Client: What is the target, and how does the starting design sit on it?

Consultant: The target is a FixH family protein from Methylobacterium. All structures and binding outcomes here are predictions from modelled complexes, not measurements.

Client: The target sequence is MGTGVALASSFSRGSSDPYAFELVEREVKQGYGTTILVRLVDERTGKVVPDAVLFISRIDMSPHGMAAMTAPLELQADTMPGYYRFETDLSMEGAWALTLAAKIPGHPNPIQRRLVLQAVP

The starting design, a 90-residue minibinder, is SNGRLVTMTVEEVVTDDSTTITVTFTYENGDVEIVTIILDKDGEFVSVTVIDKNGVVREYDKKENVTVFLNEEGGSLYIFVNDKLTIRIR

In silico complex, binder last:
Amino acid sequence: MGTGVALASSFSRGSSDPYAFELVEREVKQGYGTTILVRLVDERTGKVVPDAVLFISRIDMSPHGMAAMTAPLELQADTMPGYYRFETDLSMEGAWALTLAAKIPGHPNPIQRRLVLQAVP
Amino acid sequence: SNGRLVTMTVEEVVTDDSTTITVTFTYENGDVEIVTIILDKDGEFVSVTVIDKNGVVREYDKKENVTVFLNEEGGSLYIFVNDKLTIRIR
């Protein structure tokens, strides 16, 4: 069944892509050992997508013009299907951009999304 | 011999019959990795060929369900074969 080539940081030709990553909390604690919880939902049904393979995750301070300021993201194995729990070290307060990409079985094009969260005291 | 990426280039050649996309990764230590993607005249996937740092050639075609994803921001390329991440360049 269908194969494709998707060469870009953006697949947005179509408005037919119903998937979204959602931050469970938009504000997280600045510091070491901070948890970030994200879920993948199908917006047509409101249900989580339980079987996607996450293959890109990056967090940086690009909202403050500091894209080279990154932090480690360690995906934790003990999450529910469709949820992604990361442990990270956010060295600075402020806005951080979280970039995630996932391959959904049966869908030829991976999805990539950028979320903004706030690191607060 | 773990070199940092120096350049990633994308070259596209379009003819009446096909499109060839060549992605070349060049590393500090002189290593090169090359990914060549062939699309037909309708833009549909035909094949992808990967030549790794050691010159080992891997090829996948329409016999399998193939997705090639390029992350230009990070300079990484991912090939999924039958929904499994099979090749990651950088």

Consultant: The binder's I21, I37 and L70 gather around target L7. Its F69 and Y78 cover target F55 and I56, with N71 also against I56 and F80 against F55 and K103. Binder T67 hydrogen-bonds to the backbone of target P108, and D83 forms a salt bridge with target K103.

Client: What happens with L39→A, V66→E and L70→E in the binder?

Consultant: This variant ranks far worse, with no reliable pose. Of the replaced residues, only L70 has a steady contact, so a charge beside the target's hydrophobic L7 is one plausible cause.

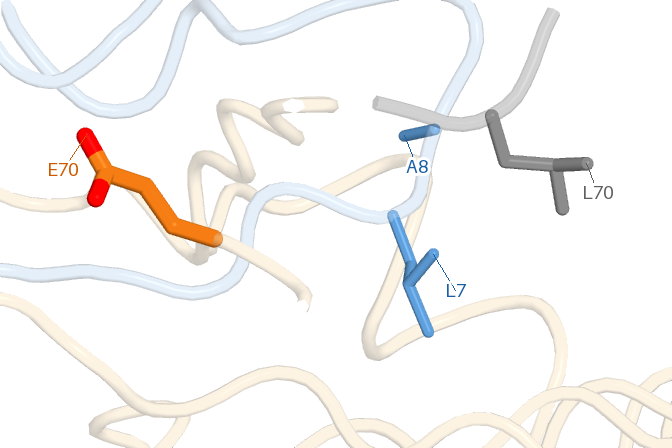
L70→E overlaid on the earlier pose near target L7 and A8, with the old side chain gray, the new one orange and target residues blue. These views use one predicted model apiece and draw its polar contacts as dashes; the text follows the consensus of the predictions, so the two can differ.

Client: And V6→E, N71→Q and R88→E?

Consultant: The modelled interaction gets stronger, making this the template. Q71 lies against target I56 as N71 did, while E6 and E88 make no lasting contact. The pose shifts and binder T67 gains target K103, but no single mutation can take the credit.

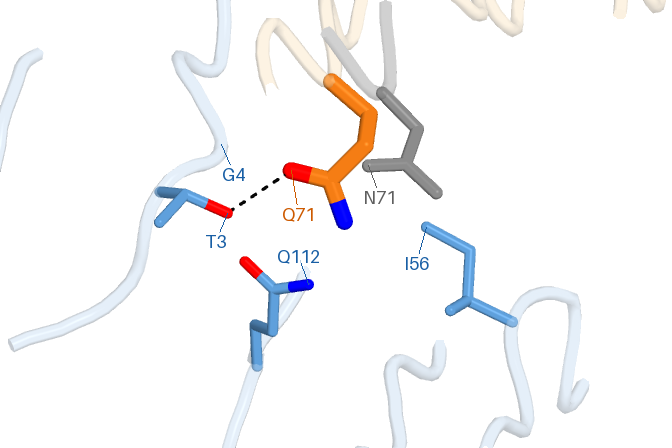
N71→Q with target T3, G4, I56 and Q112.

Client: What about G74→L?

Consultant: It is predicted to boost binding and is carried forward. The loop glycine had no steady contact, whereas leucine reaches target M1 and I56, probably burying hydrophobic surface. Binder residues 64 to 66 also engage target S10 and F11, although T67 leaves K103 and F69 leaves I56.

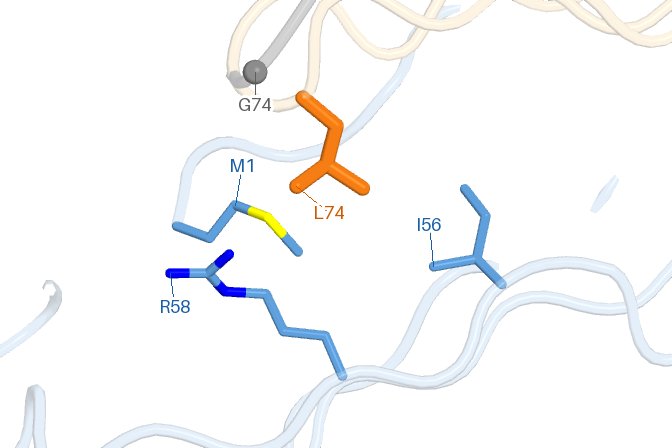
G74→L with target M1, I56 and R58.

Client: And L74→A?

Consultant: That ranks far worse. Alanine loses target M1 and I56, and binder Q71 loses a hydrogen bond to target Q112. A methyl group seems too short to fill this spot.

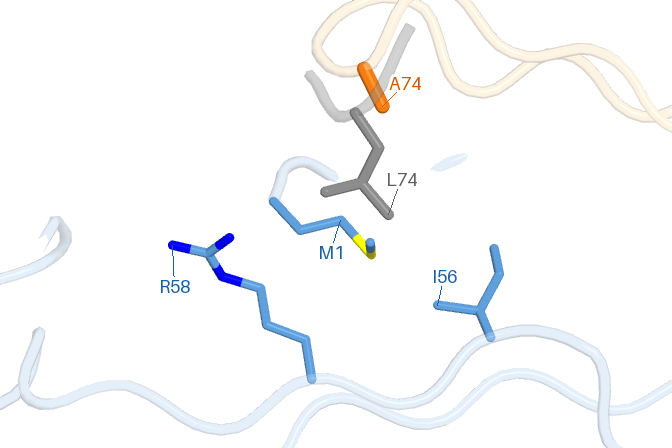
L74→A with target M1, I56 and R58.

Client: How do V23→I, V66→F and L74→E fare?

Consultant: The modelled interaction gets much weaker, and the binder's placement becomes uncertain. Glutamate may suit target M1 and I56 poorly, and phenylalanine may disturb V66's backbone pairing with target S10. V23 only grazed target L7.

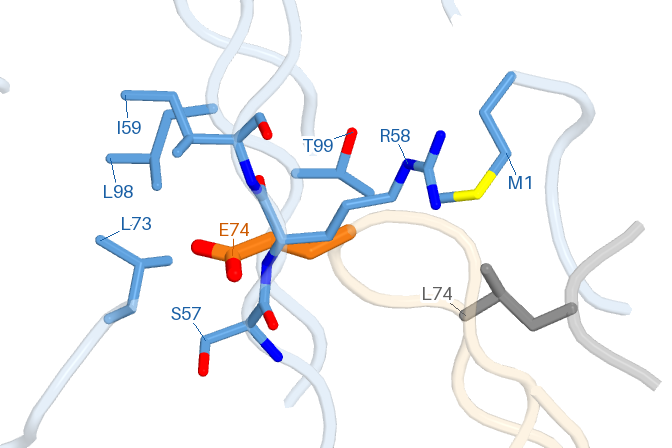
L74→E overlaid on the earlier pose, with nearby target residues including M1 and R58.

Client: What about E44→R, Y78→M and D83→L?

Consultant: Together they are predicted to diminish binding sharply, leaving no dependable pose. E44 had no steady contact, but methionine removes the ring over target F55 and I56, and leucine cannot keep the salt bridge to target K103. Either loss could matter.

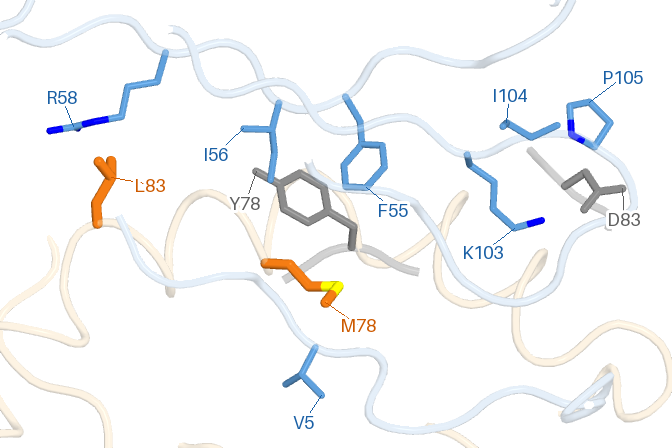
Y78→M and D83→L overlaid on the earlier pose near target F55, I56, K103 and P105.

Client: And Y78→W alone?

Consultant: It ranks about the same, so the template keeps tyrosine. Tryptophan covers the same target residues, F55 and I56, suggesting that either ring fits.

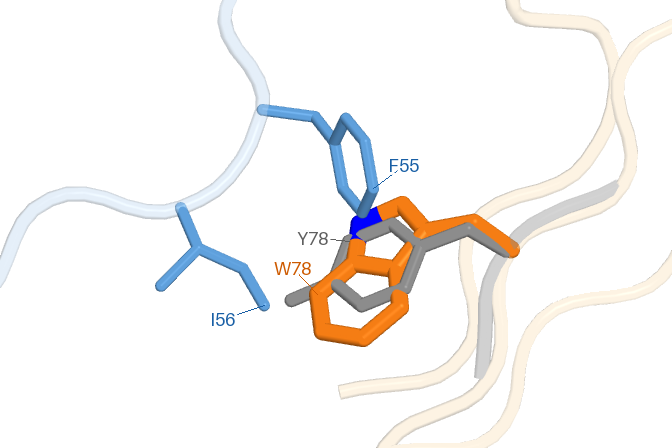
Y78→W with target F55 and I56.

Client: What do F69→D, E73→Q and D83→S do?

Consultant: They rank far worse, and the model finds no convincing pose. F69 lay across target G4, V5, A6, F55 and P110, a largely nonpolar surface that aspartate should suit badly. The salt bridge to target K103 also goes, and E73's contacts with target M1 and G2 may suffer.

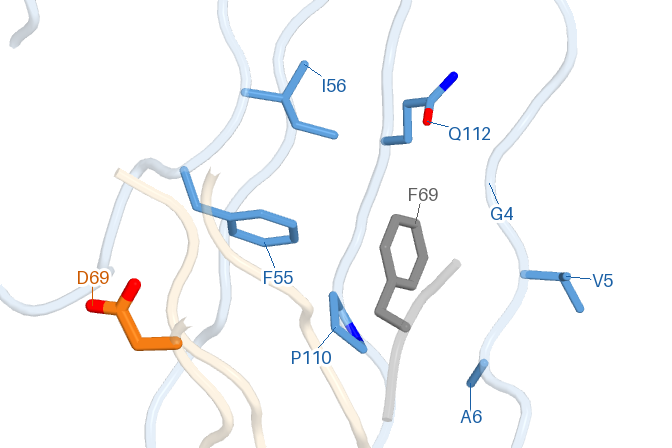
F69→D overlaid on the earlier pose near target G4, V5, A6, F55 and P110.

Client: And V23→Y, V66→N and V68→M?

Consultant: Predicted binding falls steeply, with no trustworthy pose. Binder V66 and V68 paired backbone to backbone with target S10, L7 and A8. Valine favors strands, so replacing both may loosen that pairing, though tyrosine could also crowd position 23.

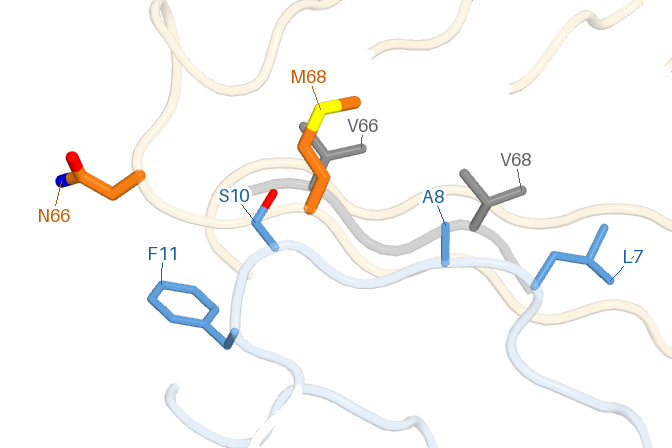
V68→M and V66→N overlaid on the earlier pose near target L7, A8, S10 and F11.

Client: How about F45→Y, L70→N and F80→R?

Consultant: The modelled interaction is far weaker and the pose unresolved. F45 touched target A8 and S10, L70 met L7, and F80 met F55 and K103. Each replacement is more polar, and arginine may also repel K103.

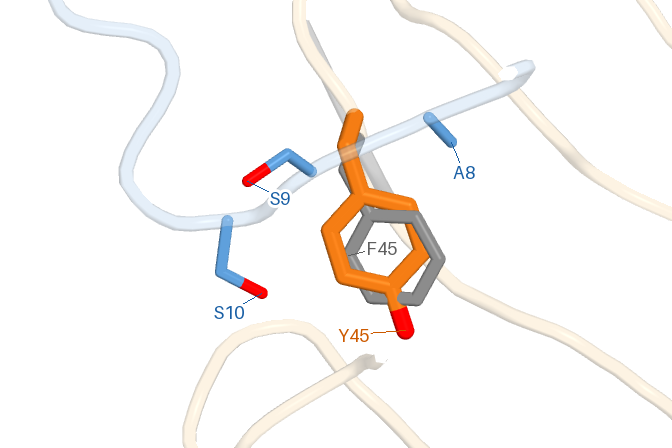
F45→Y overlaid on the earlier pose near target A8, S9 and S10.

Client: And L70→M, Q71→H and F80→E?

Consultant: This variant ranks far worse, without a settled pose. Q71 hydrogen-bonded to target Q112 and the G2 backbone, which histidine may not reproduce. Methionine alters the side chain beside target L7, and glutamate removes a ring from target F55.

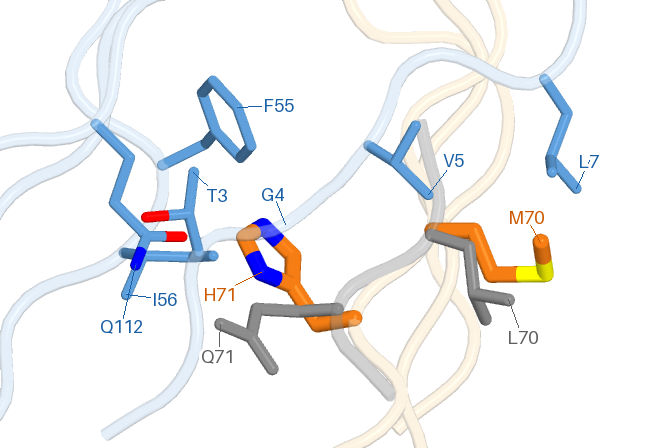
Q71→H and L70→M overlaid on the earlier pose near target V5, L7, I56 and Q112.

Client: What about E59→T, V66→I and Y78→W?

Consultant: This one ranks better and becomes the template. I66 pairs with the backbone of target S9 instead of S10, and contacts with S10 and F11 fall away. Binder T67 regains target K103, and F80 adds target V53. T59 has no steady contact and W78 keeps tyrosine's partners. Tryptophan alone changed little, so the gain probably involves the other mutations.

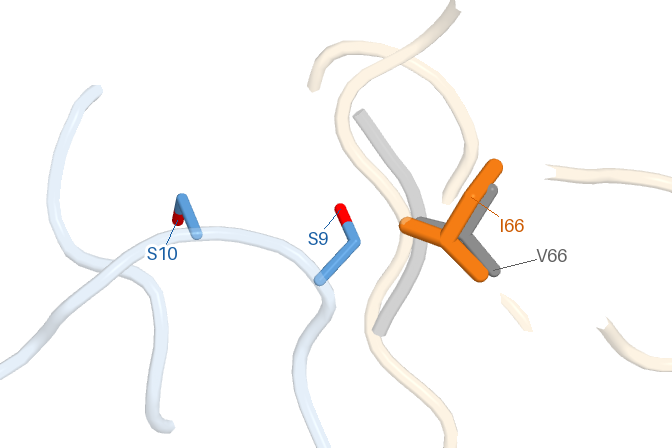
V66→I with target S9 and S10.

Client: And I66→V, V68→I and Q71→D?

Consultant: They are predicted to diminish binding greatly. Positions 66 and 68 keep their backbone bonds, but D71 trades target M1, G2, I56 and Q112 for a hydrogen bond to T3. Binder E73 also loses target M1 and G2, and F45 loses A8. The shorter, charged aspartate is the likeliest cause, though it is not isolated.

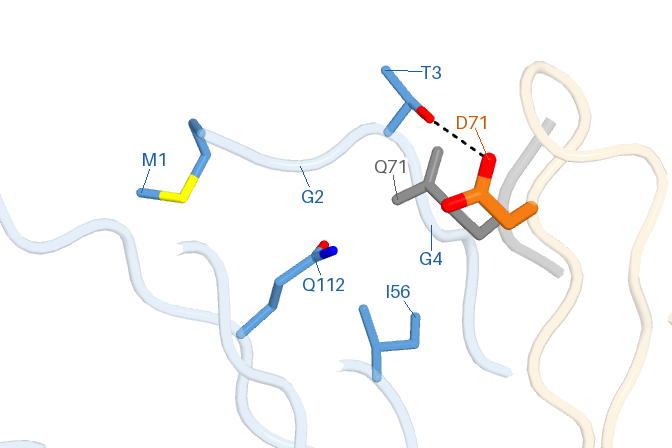
Q71→D with target M1, G2, T3, G4, I56 and Q112.

Client: What does F69→W do?

Consultant: The modelled interaction gets much weaker. Tryptophan touches the same target residues as phenylalanine, so the contacts do not explain the drop. The larger ring may simply fit less well.

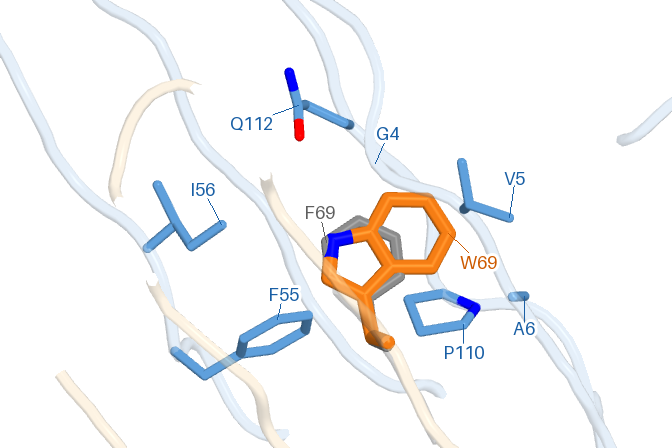
F69→W with target G4, V5, A6, F55 and P110.

Client: And F80→Q?

Consultant: It ranks far worse, and this mutation alone leaves the pose uncertain. Phenylalanine rested against target V53, F55 and K103, whose side chain has a long nonpolar stem. Glutamine probably cannot replace that broad hydrophobic face.

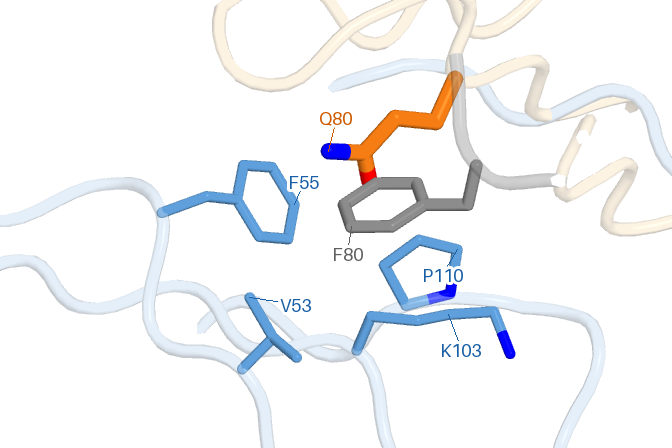
F80→Q overlaid on the earlier pose near target V53, F55, K103 and P110.

Client: How do E64→Q, W78→D and F80→A fare?

Consultant: Predicted binding drops heavily, with no reliable placement. Two rings over target F55 disappear together, presumably uncovering it along with V53 and I56. E64 bonded to target S9 through its backbone, which glutamine could in principle preserve.

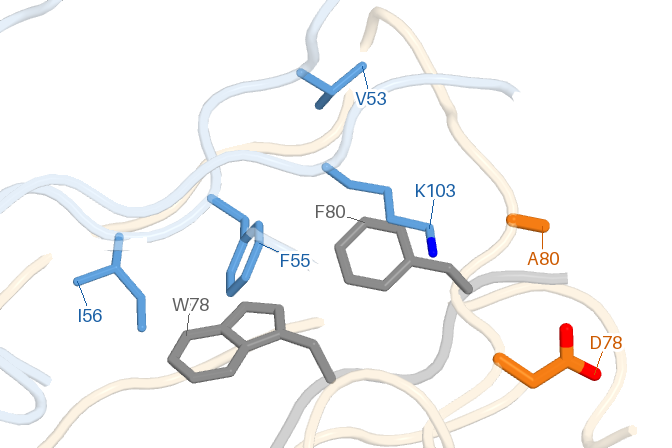
F80→A and W78→D with target V53, F55, I56 and K103.

Client: What about F69→Q, L74→Q and F80→K?

Consultant: They rank far worse, and no clear pose emerges. Hydrophobic side chains that met target M1, I56 and F55 all turn polar or charged. That fits the earlier sensitivity of each position to single mutations.

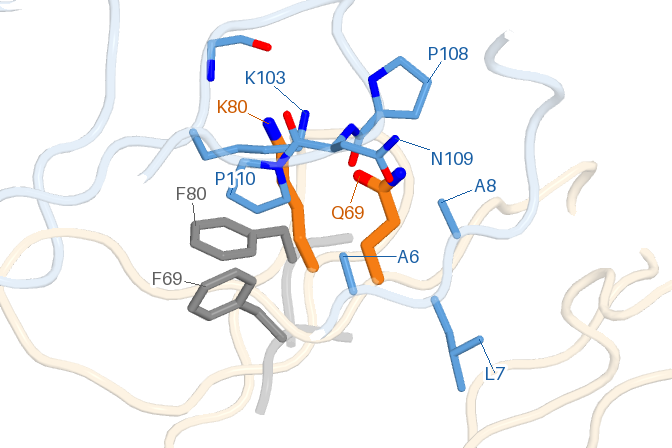
F69→Q and F80→K overlaid on the earlier pose near target A6, K103 and P110.

Client: And L70→D, Q71→A and W78→Y?

Consultant: The modelled interaction becomes far weaker, with the pose in doubt. Alanine cannot make Q71's side-chain hydrogen bonds, and aspartate may disrupt the strand where L70 pairs with target V5. Tyrosine served earlier at 78, so it is the least likely cause.

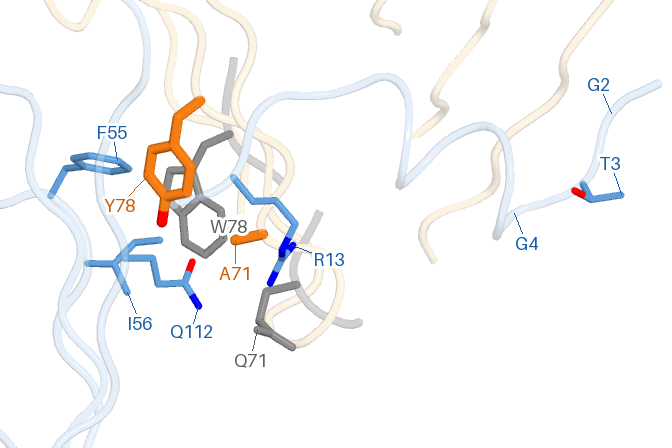
Q71→A and W78→Y overlaid on the earlier pose near target G2, F55, I56 and Q112.

Client: Which design is best overall?

Consultant: The template carrying V6→E, E59→T, V66→I, N71→Q, G74→L, Y78→W and R88→E ranks far better than the start, with a confidently predicted interface. Its sequence is SNGRLETMTVEEVVTDDSTTITVTFTYENGDVEIVTIILDKDGEFVSVTVIDKNGVVRTYDKKENITVFLQEELGSLWIFVNDKLTIEIR

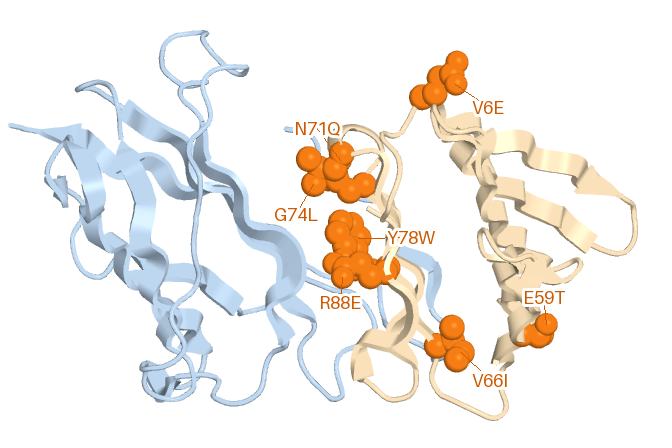
The final complex, with the target pale blue, the binder pale orange and side chains that differ from the start as orange spheres.

Client: So what does this target want from a binder?

Consultant: The predictions favor a strand whose positions 66, 68 and 70 pair with the target backbone at S9, L7 and V5, with isoleucine, valine and leucine there in the best design. Beside it, they favor hydrophobic cover for the target's patch around F55 and I56: phenylalanine at 69 and 80, tyrosine or tryptophan at 78, and leucine at 74, reaching target M1. Glutamine at 71 and aspartate at 83 supply polar links to target Q112 and K103, though their individual value is less certain.

The predictions argue against shrinking L74, enlarging F69 to tryptophan or making F80 polar. Combined mutations also suggest avoiding charged or polar side chains at 69, 70 and 74, and short ones at 71.